Mutating a minibinder against a winged helix-turn-helix protein

The target is a winged helix-turn-helix domain-containing protein from Alphaproteobacteria, and the starting design is a helical minibinder of 93 residues.

Target sequence: MGLVTPLGQIVLAHETEFSLGGLRVCPSRREVIARGGRQLLQPRIMQVLVALARRRGEVVSHDELIATCWDGYAVSDDAIHRCIARLRRLSEAHGGFTLETVARVGYQLTESIVAAGGGPSTDGPGDQLPWEWFPQ

Starting design: PSDADIIVEALRRANQPQDVFDYMVLKVKSKRLKKYIKKIIKKIDDINELEELIKKGIRLLKKLLDKFGFSEEAKELAKKAAMELVERIKAQQ

The predicted pose of the binder on its target:
Amino acid sequence: MGLVTPLGQIVLAHETEFSLGGLRVCPSRREVIARGGRQLLQPRIMQVLVALARRRGEVVSHDELIATCWDGYAVSDDAIHRCIARLRRLSEAHGGFTLETVARVGYQLTESIVAAGGGPSTDGPGDQLPWEWFPQ
Amino acid sequence: PSDADIIVEALRRANQPQDVFDYMVLKVKSKRLKKYIKKIIKKIDDINELEELIKKGIRLLKKLLDKFGFSEEAKELAKKAAMELVERIKAQQ
Repeated sequence: MGLVTPLGQIVLAHETEFSLGGLRVCPSRREVIARGGRQLLQPRIMQVLVALARRRGEVVSHDELIATCWDGYAVSDDAIHRCIARLRRLSEAHGGFTLETVARVGYQLTESIVAAGGGPSTDGPGDQLPWEWFPQ
Repeated sequence: PSDADIIVEALRRANQPQDVFDYMVLKVKSKRLKKYIKKIIKKIDDINELEELIKKGIRLLKKLLDKFGFSEEAKELAKKAAMELVERIKAQQ
């Protein structure tokens, strides 16, 4: 008889696409599609993004990240910090979310939905058809 | 466990080349080896394309094994584990 397995590592090939603000996140292709283009992410970076996005609005603990992204391996804080830094650069470049460090607890991803009030009519004509890739 | 054992274990547990080095840097006992692994991590940190990450990771692993004088038995076990890792990575595509 099998044992109850612990919280498992995210398998990117099994993760469906989802929206994150104005971004489309495609975990199985390791792509983030913004209005202005695509970004490829290292598999680990994408796993961390998925782990945080699943819990958007909530603080994800350091231990939960290790369990879901590193399959419970002990890793240095530097490994996690590098992933967070890469994701911060992604959001600074393309929007879609913010990342906060909650001291001594973990990390919180908050979806950043751009309000329609200031900008859409100033874009080029081809950009006037806003696309909600995936509803929340 | 020896540093050679730690390297083979990291390869057997990993799902991508970075996992190997992130696990190794935490667990290896030799300070000189740990410093070398940190340099490897920096060299691959910004590679986003999976095929390039795999190729560079394997190349750097081979250099590490040669530089630190691991036995031929340990190198062969690590090569086998690395090949199995590449197959696991490809199966996830």

The binder sits on the target through two stretches of chain. In the first, Arg13 of helix 1 and Tyr23 of helix 2 lie against target Tyr73, while the intervening loop places Asn15 at target Gln9 and Gln16 at target Pro43 and Arg44. Along helix 2, Asp19 and Asp22 form salt bridges with target Arg44 and Arg82, respectively, and Leu26 rests on target Ala74 and Val75.

The second stretch runs from helix 3 through a loop into helix 4. Its backbone hydrogen-bonds to target Gln42, Asp45 pairs with target Arg82, Asn48 meets target Leu40 and Arg86, and Leu50 covers target Pro43.

All structures here are computer models, and the effects on binding are predicted from them rather than measured. Each step mutates the baseline, meaning the best design so far. Residues belong to the binder unless assigned to the target.

1. In the aspartate 19 to glutamate variant, the interaction with the target is predicted to weaken. Asp19, on helix 2, forms a salt bridge with target Arg44. Glutamate carries the same charge one methylene farther out, which may fit less well, but the variant yields no reliable model in which to check this. The baseline stands.

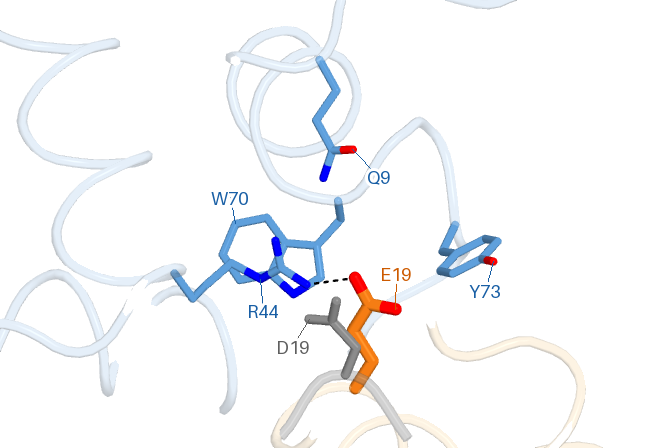
Aspartate 19 to glutamate near target Arg44 and Trp70, with the old side chain in gray, the new one in orange and target residues in blue. Throughout, dashed lines are the polar contacts of just the one model drawn; the description keeps to bonds found in a majority of the models.

2. Aspartate 22 to leucine, together with leucine 26 to phenylalanine, is expected to bind more loosely than the baseline. The first mutation removes the charge that pairs with target Arg82, and the second puts a bulky ring where helix 2 meets target Ala74 and Val75. Either could be responsible, and the variant's placement is uncertain.

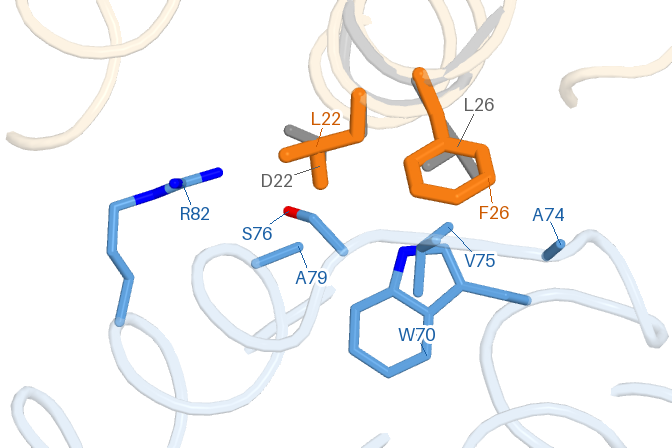
Aspartate 22 to leucine and leucine 26 to phenylalanine, overlaid on the earlier pose near target Ala74, Val75 and Arg82.

3. With glutamine 18 changed to methionine, predicted binding improves. Gln18, on helix 2, only grazes target Gln42, Arg44 and Arg82. Methionine is similarly peripheral, brushing target Gln42 and Arg82, and Asn15 loses its hydrogen bond to target Gln9. The contacts therefore do not explain the gain. Met18 enters the baseline.

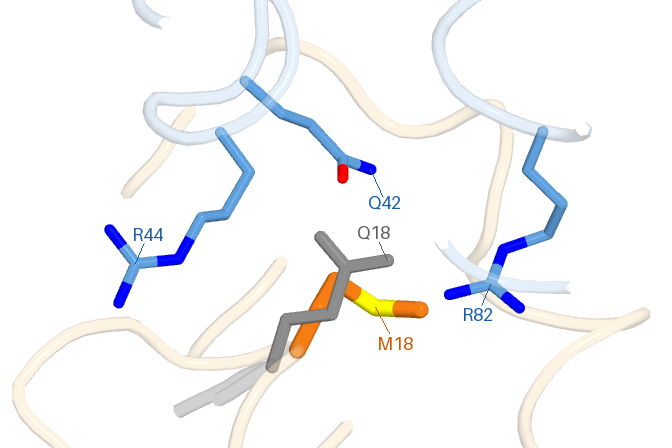
Glutamine 18 to methionine, with target Gln42, Arg44 and Arg82.

4. In the variant combining aspartate 22 to proline and leucine 53 to valine, the modelled interaction is greatly weakened. Proline cannot form the salt bridge to target Arg82 and, lacking a backbone amide hydrogen, may distort helix 2. Valine shortens a helix 4 side chain that rests on target Gln42. No dependable arrangement emerges, and the two effects cannot be separated.

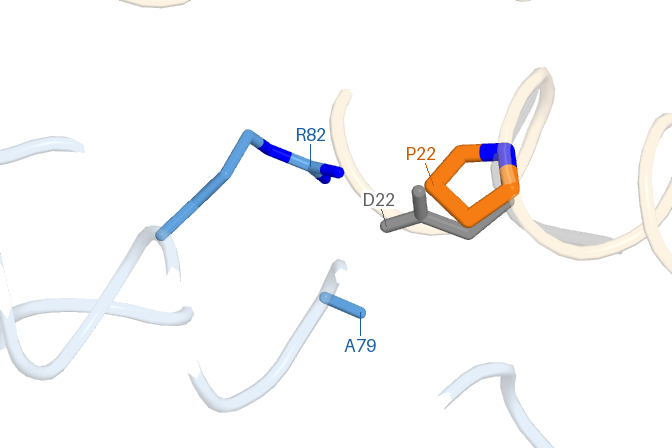
Aspartate 22 to proline, overlaid on the earlier pose near target Ala79 and Arg82.

5. Aspartate 19 to glutamate, now beside Met18, is predicted to give a looser complex than the baseline. This time the model is interpretable: Glu19 keeps the salt bridge to target Arg44 and also lies against that side chain. These contacts offer no reason for the loss, but they show that preserving a salt bridge need not preserve predicted affinity.

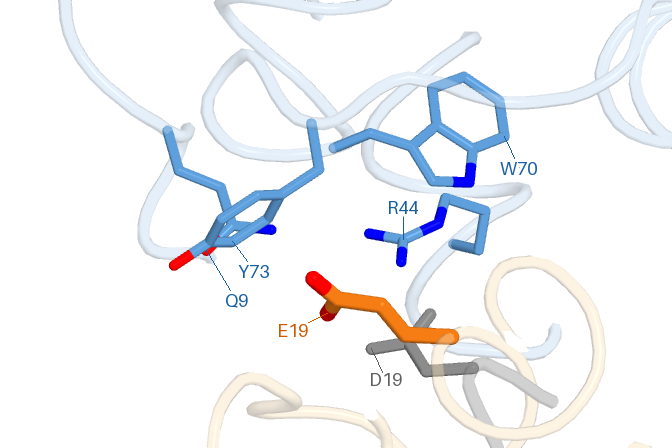
Aspartate 19 to glutamate, with target Gln9, Arg44, Trp70 and Tyr73.

6. With glutamine 16 to asparagine and aspartate 19 to glutamine, computed binding improves greatly. Gln16 lay against target Pro43 and Arg44; the shorter Asn16 keeps the proline contact and hydrogen-bonds to target Gln47. Gln19 trades the salt bridge with target Arg44 for hydrogen bonds to target Gln9 and the backbone of target Cys69. Met18 and Asp22 now engage target Arg44, the latter through a salt bridge, while Ile41 eases away from target Arg82. The arginine may simply be better served by its new partners. Both mutations are carried forward, although this step cannot divide the credit.

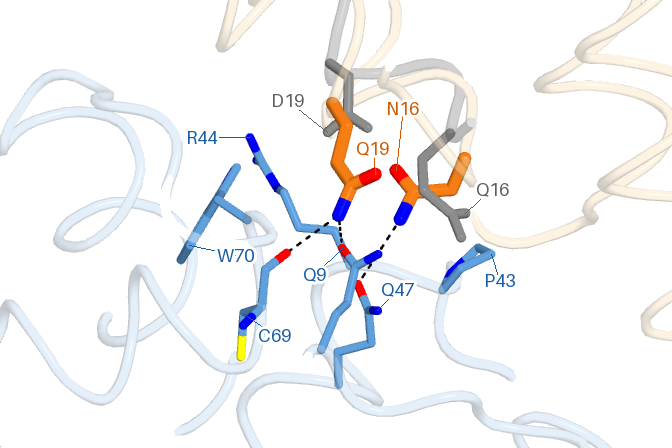
Glutamine 16 to asparagine and aspartate 19 to glutamine, with target Gln9, Pro43, Arg44, Gln47 and Cys69.

7. In the arginine 13 to phenylalanine variant, the predicted interaction is much weaker. Arg13 reaches from helix 1 to lie against target Tyr73 and hydrogen-bond to it. Phenylalanine could in principle stack on tyrosine, but it lacks arginine's reach and polar tip. Those features may matter, though the variant cannot be placed with confidence.

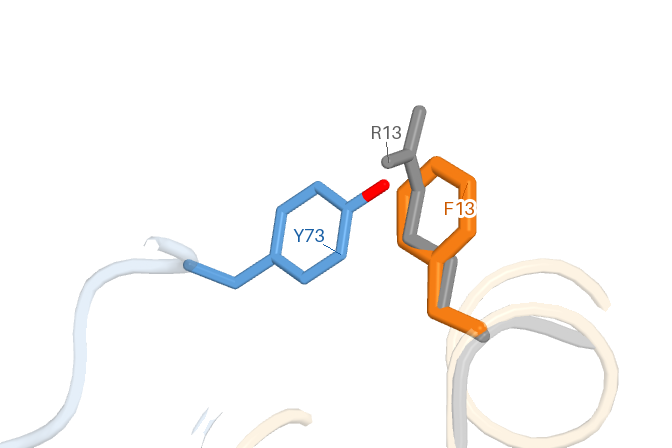
Arginine 13 to phenylalanine, overlaid on the earlier pose beside target Tyr73.

8. Methionine 18 to glutamine, a reversal of step 3, is expected to bind far more loosely than the baseline. Since step 6, Met18 has rested against target Arg44. The variant has no well-defined docking, but a flexible nonpolar side chain plausibly suits the arginine's hydrocarbon stem better than an amide does. Met18 stays.

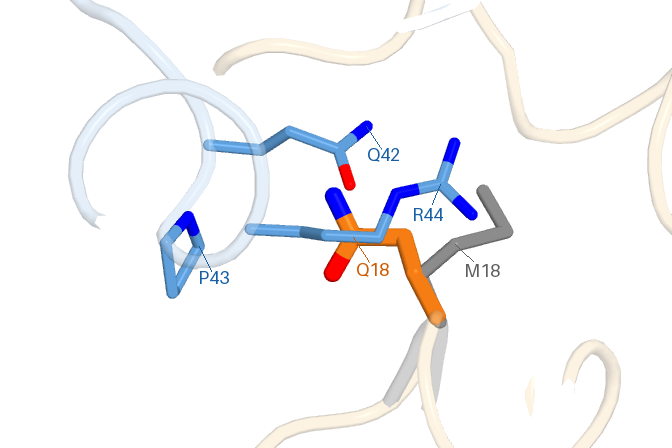
Methionine 18 to glutamine, overlaid on the earlier pose near target Gln42, Pro43 and Arg44.

9. With glutamate 49 changed to leucine, predicted binding suffers badly. This residue lies in the loop before helix 4, and both side chains make only glancing contact with target Leu40, so direct contacts do not account for the result. The lost negative charge may matter near an arginine-rich surface, or the loop may prefer a polar residue.

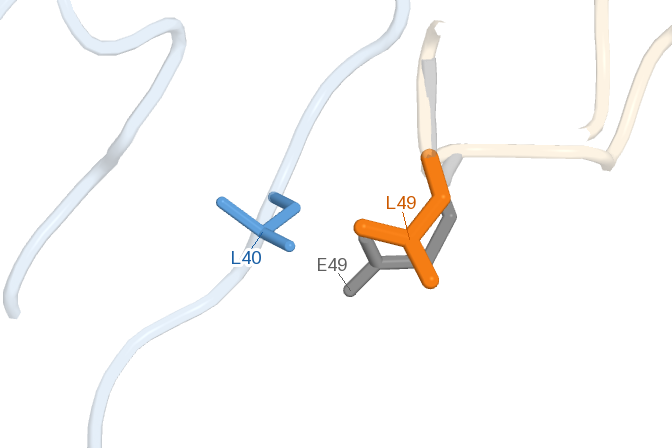
Glutamate 49 to leucine, beside target Leu40.

10. In the isoleucine 41 to leucine variant, the computed interaction is essentially preserved. Ile41, on helix 3, scarcely reaches target Arg82, whereas its isomer leucine settles against it. The closer contact brings no clear predicted benefit, and the baseline keeps isoleucine.

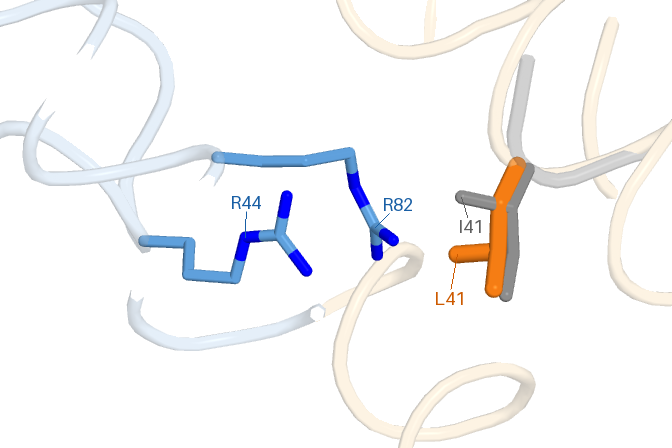
Isoleucine 41 to leucine, with target Arg44 and Arg82.

11. Lysine 43 to arginine is predicted to bind far more loosely than the baseline. Neither side chain at this helix 3 position makes a lasting contact with the target. Elsewhere, Ile41 gains contact with target Arg82, and Asp22 no longer fits closely against target Arg44. These shifts suggest an indirect effect but hardly explain its size.

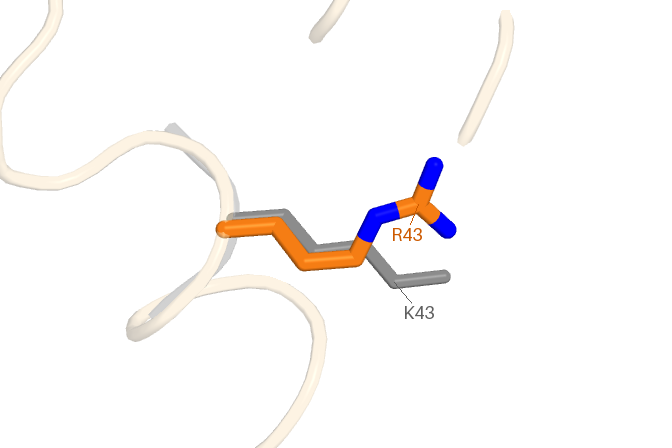
Lysine 43 to arginine, with no target residue near enough to draw.

12. With asparagine 48 changed to tyrosine, modelled binding suffers severely. Asn48, in the loop between helices 3 and 4, nestles against target Leu40 and Leu41. A large aromatic ring may not fit this space, although no trustworthy model of the complex is available to confirm crowding.

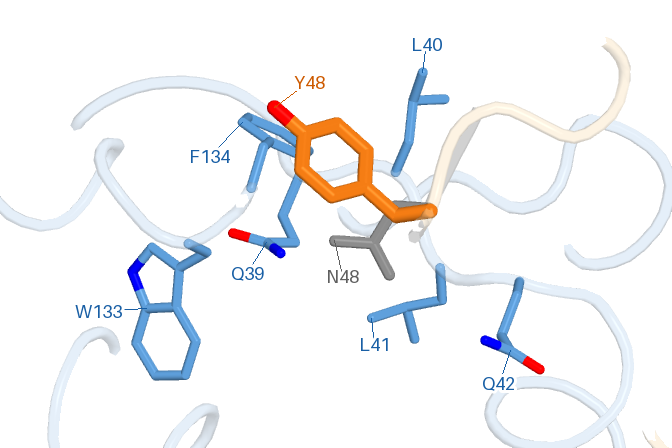
Asparagine 48 to tyrosine, overlaid on the earlier pose near target Leu40, Leu41 and Gln42.

13. In the leucine 26 to histidine variant, the interaction is predicted to weaken sharply. Leu26 covers the small nonpolar patch formed by target Ala74 and Val75, and the variant finds no convincing position on the target. A flat, polar ring probably matches this patch poorly. Step 2 is consistent with a preference for leucine, though its second mutation clouds the comparison.

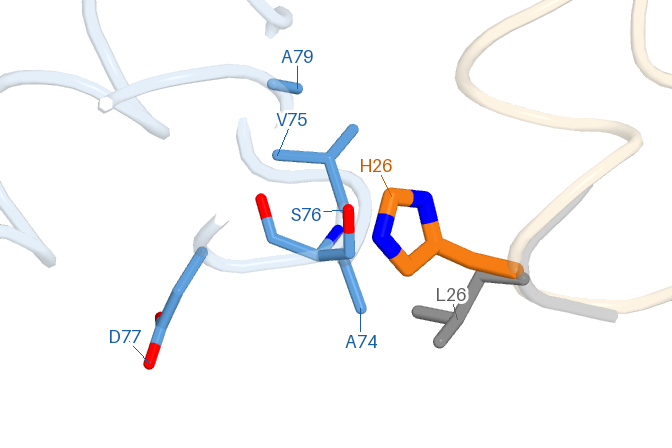
Leucine 26 to histidine, overlaid on the earlier pose near target Ala74, Val75 and Ser76.

14. Asparagine 48 to aspartate is expected to bind more tightly than the baseline. Aspartate has nearly the same shape and keeps the contacts with target Leu40 and Leu41. It adds a hydrogen bond to the backbone of target Gln42 and a salt bridge with target Arg86. Unlike tyrosine, it supplies a complementary charge without extra bulk, which probably explains the gain. Asp48 joins the baseline.

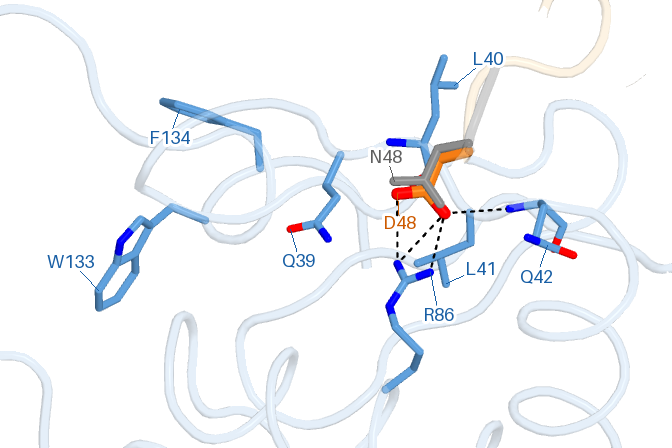
Asparagine 48 to aspartate, with target Leu40, Leu41, Gln42 and Arg86.

15. With arginine 13 changed to lysine, predicted binding suffers. Lysine retains the charge and still lies against target Tyr73, but Lys27 loses its packing against that ring, as does Asp22 against target Arg44. Taken with step 7, this suggests that neither a positive charge nor a flat group alone replaces arginine, which offers both.

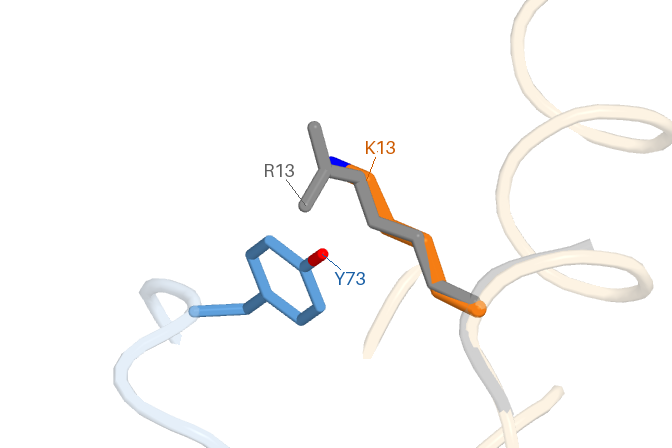
Arginine 13 to lysine, beside target Tyr73.

16. In the leucine 50 to methionine variant, the modelled interaction is weakened. Both side chains reach from helix 4 to target Arg30 and Pro43, but the terminal Gln93 loses its hydrogen bond to target Arg30. That loss, or the cost of ordering the more flexible methionine, may account for the difference.

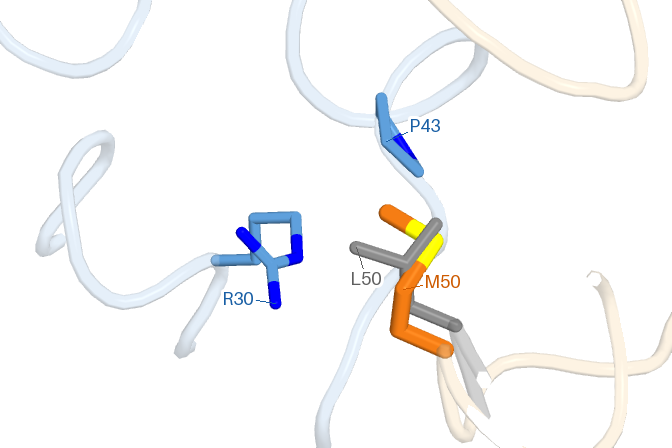
Leucine 50 to methionine, with target Arg30 and Pro43.

17. Asparagine 16 to aspartate is predicted to give a far looser complex than the baseline. Asp16 stays on target Pro43 but exchanges the hydrogen bond to target Gln47 for a salt bridge with target Arg44. Gln19 also turns to that arginine, abandoning target Gln9 and Cys69, and Met18 loses contact with it. Although Asp22 gains a salt bridge to target Arg82, the new charge appears to dismantle a more valuable network.

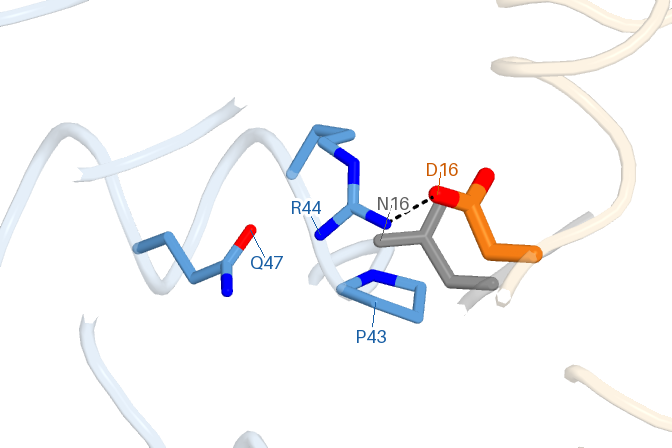
Asparagine 16 to aspartate, with target Pro43, Arg44 and Gln47.

18. With aspartate 46 changed to glutamate, computed binding is about the same. Asp46, in the loop after helix 3, only skims target Gln42 and Arg86, while the longer glutamate forms salt bridges with target Arg86 and Arg89. At target Tyr73, Arg13 gains a hydrogen bond and Lys27 loses its packing. The new bridges may barely repay the cost of displacing water. Asp46 is retained.

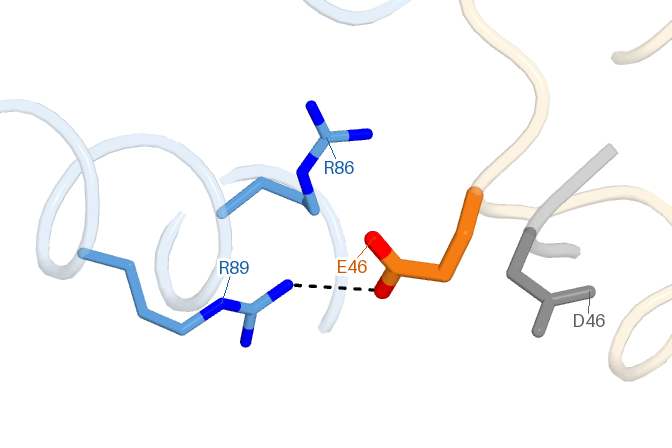
Aspartate 46 to glutamate, with target Arg86 and Arg89.

19. In the glutamine 19 to aspartate variant, the predicted interaction is greatly weakened. Asp19 pairs with target Arg44 and hydrogen-bonds to target Trp70, replacing the bonds to target Gln9 and Cys69. Asn16 releases target Gln47, Met18 and Asp22 lose their packing against target Arg44, and Asp22 pairs with target Arg82. By undoing half of step 6, this variant shows that Gln19 matters in the present baseline, probably by sustaining the surrounding network.

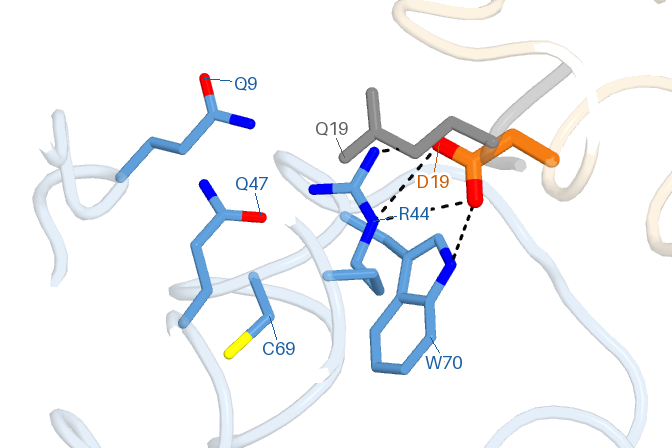
Glutamine 19 to aspartate, with target Gln9, Arg44, Gln47, Cys69 and Trp70.

The best design overall is the baseline reached in step 14. It carries glutamine 16 to asparagine, glutamine 18 to methionine, aspartate 19 to glutamine and asparagine 48 to aspartate. Its interface is modelled with confidence, and it is predicted to bind far better than the starting design.

Final design: PSDADIIVEALRRANNPMQVFDYMVLKVKSKRLKKYIKKIIKKIDDIDELEELIKKGIRLLKKLLDKFGFSEEAKELAKKAAMELVERIKAQQ

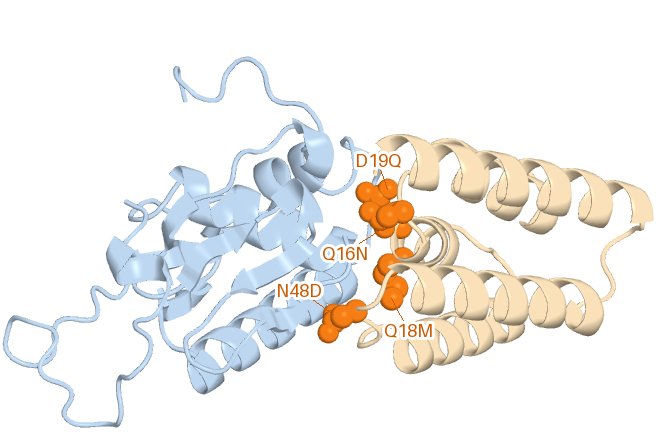
The final complex, with the target in pale blue, the binder in pale orange and side chains that differ from the start as orange spheres.

Against this target, the predictions favor neutral side chains at binder positions 16, 18 and 19: asparagine to bond with target Gln47, methionine to lie along target Arg44, and glutamine to reach target Gln9 and Cys69. Negative charge is favored in compact form at position 48, facing target Arg86. In the final model, Asp22 also pairs with target Arg44, and Asp45 with target Arg44 and Arg82.

Around these polar contacts, the predictions favor arginine at position 13 against target Tyr73, leucine at 26 on target Ala74 and Val75, and leucine at 50 on target Arg30 and Pro43. Tyr23 against target Trp70, Tyr73 and Val75, and the backbone hydrogen bonds to target Gln42, also support the modelled interface, though no step tests them directly.

The predictions argue against acids at positions 16 and 19, even though these can pair with target Arg44, and against the rings tried at 13, 26 and 48. They also favor keeping Lys43 and Glu49, despite their slight or absent contact with the target. On this arginine-rich surface, a new salt bridge is most promising where it leaves the neighboring hydrogen bonds and packing intact.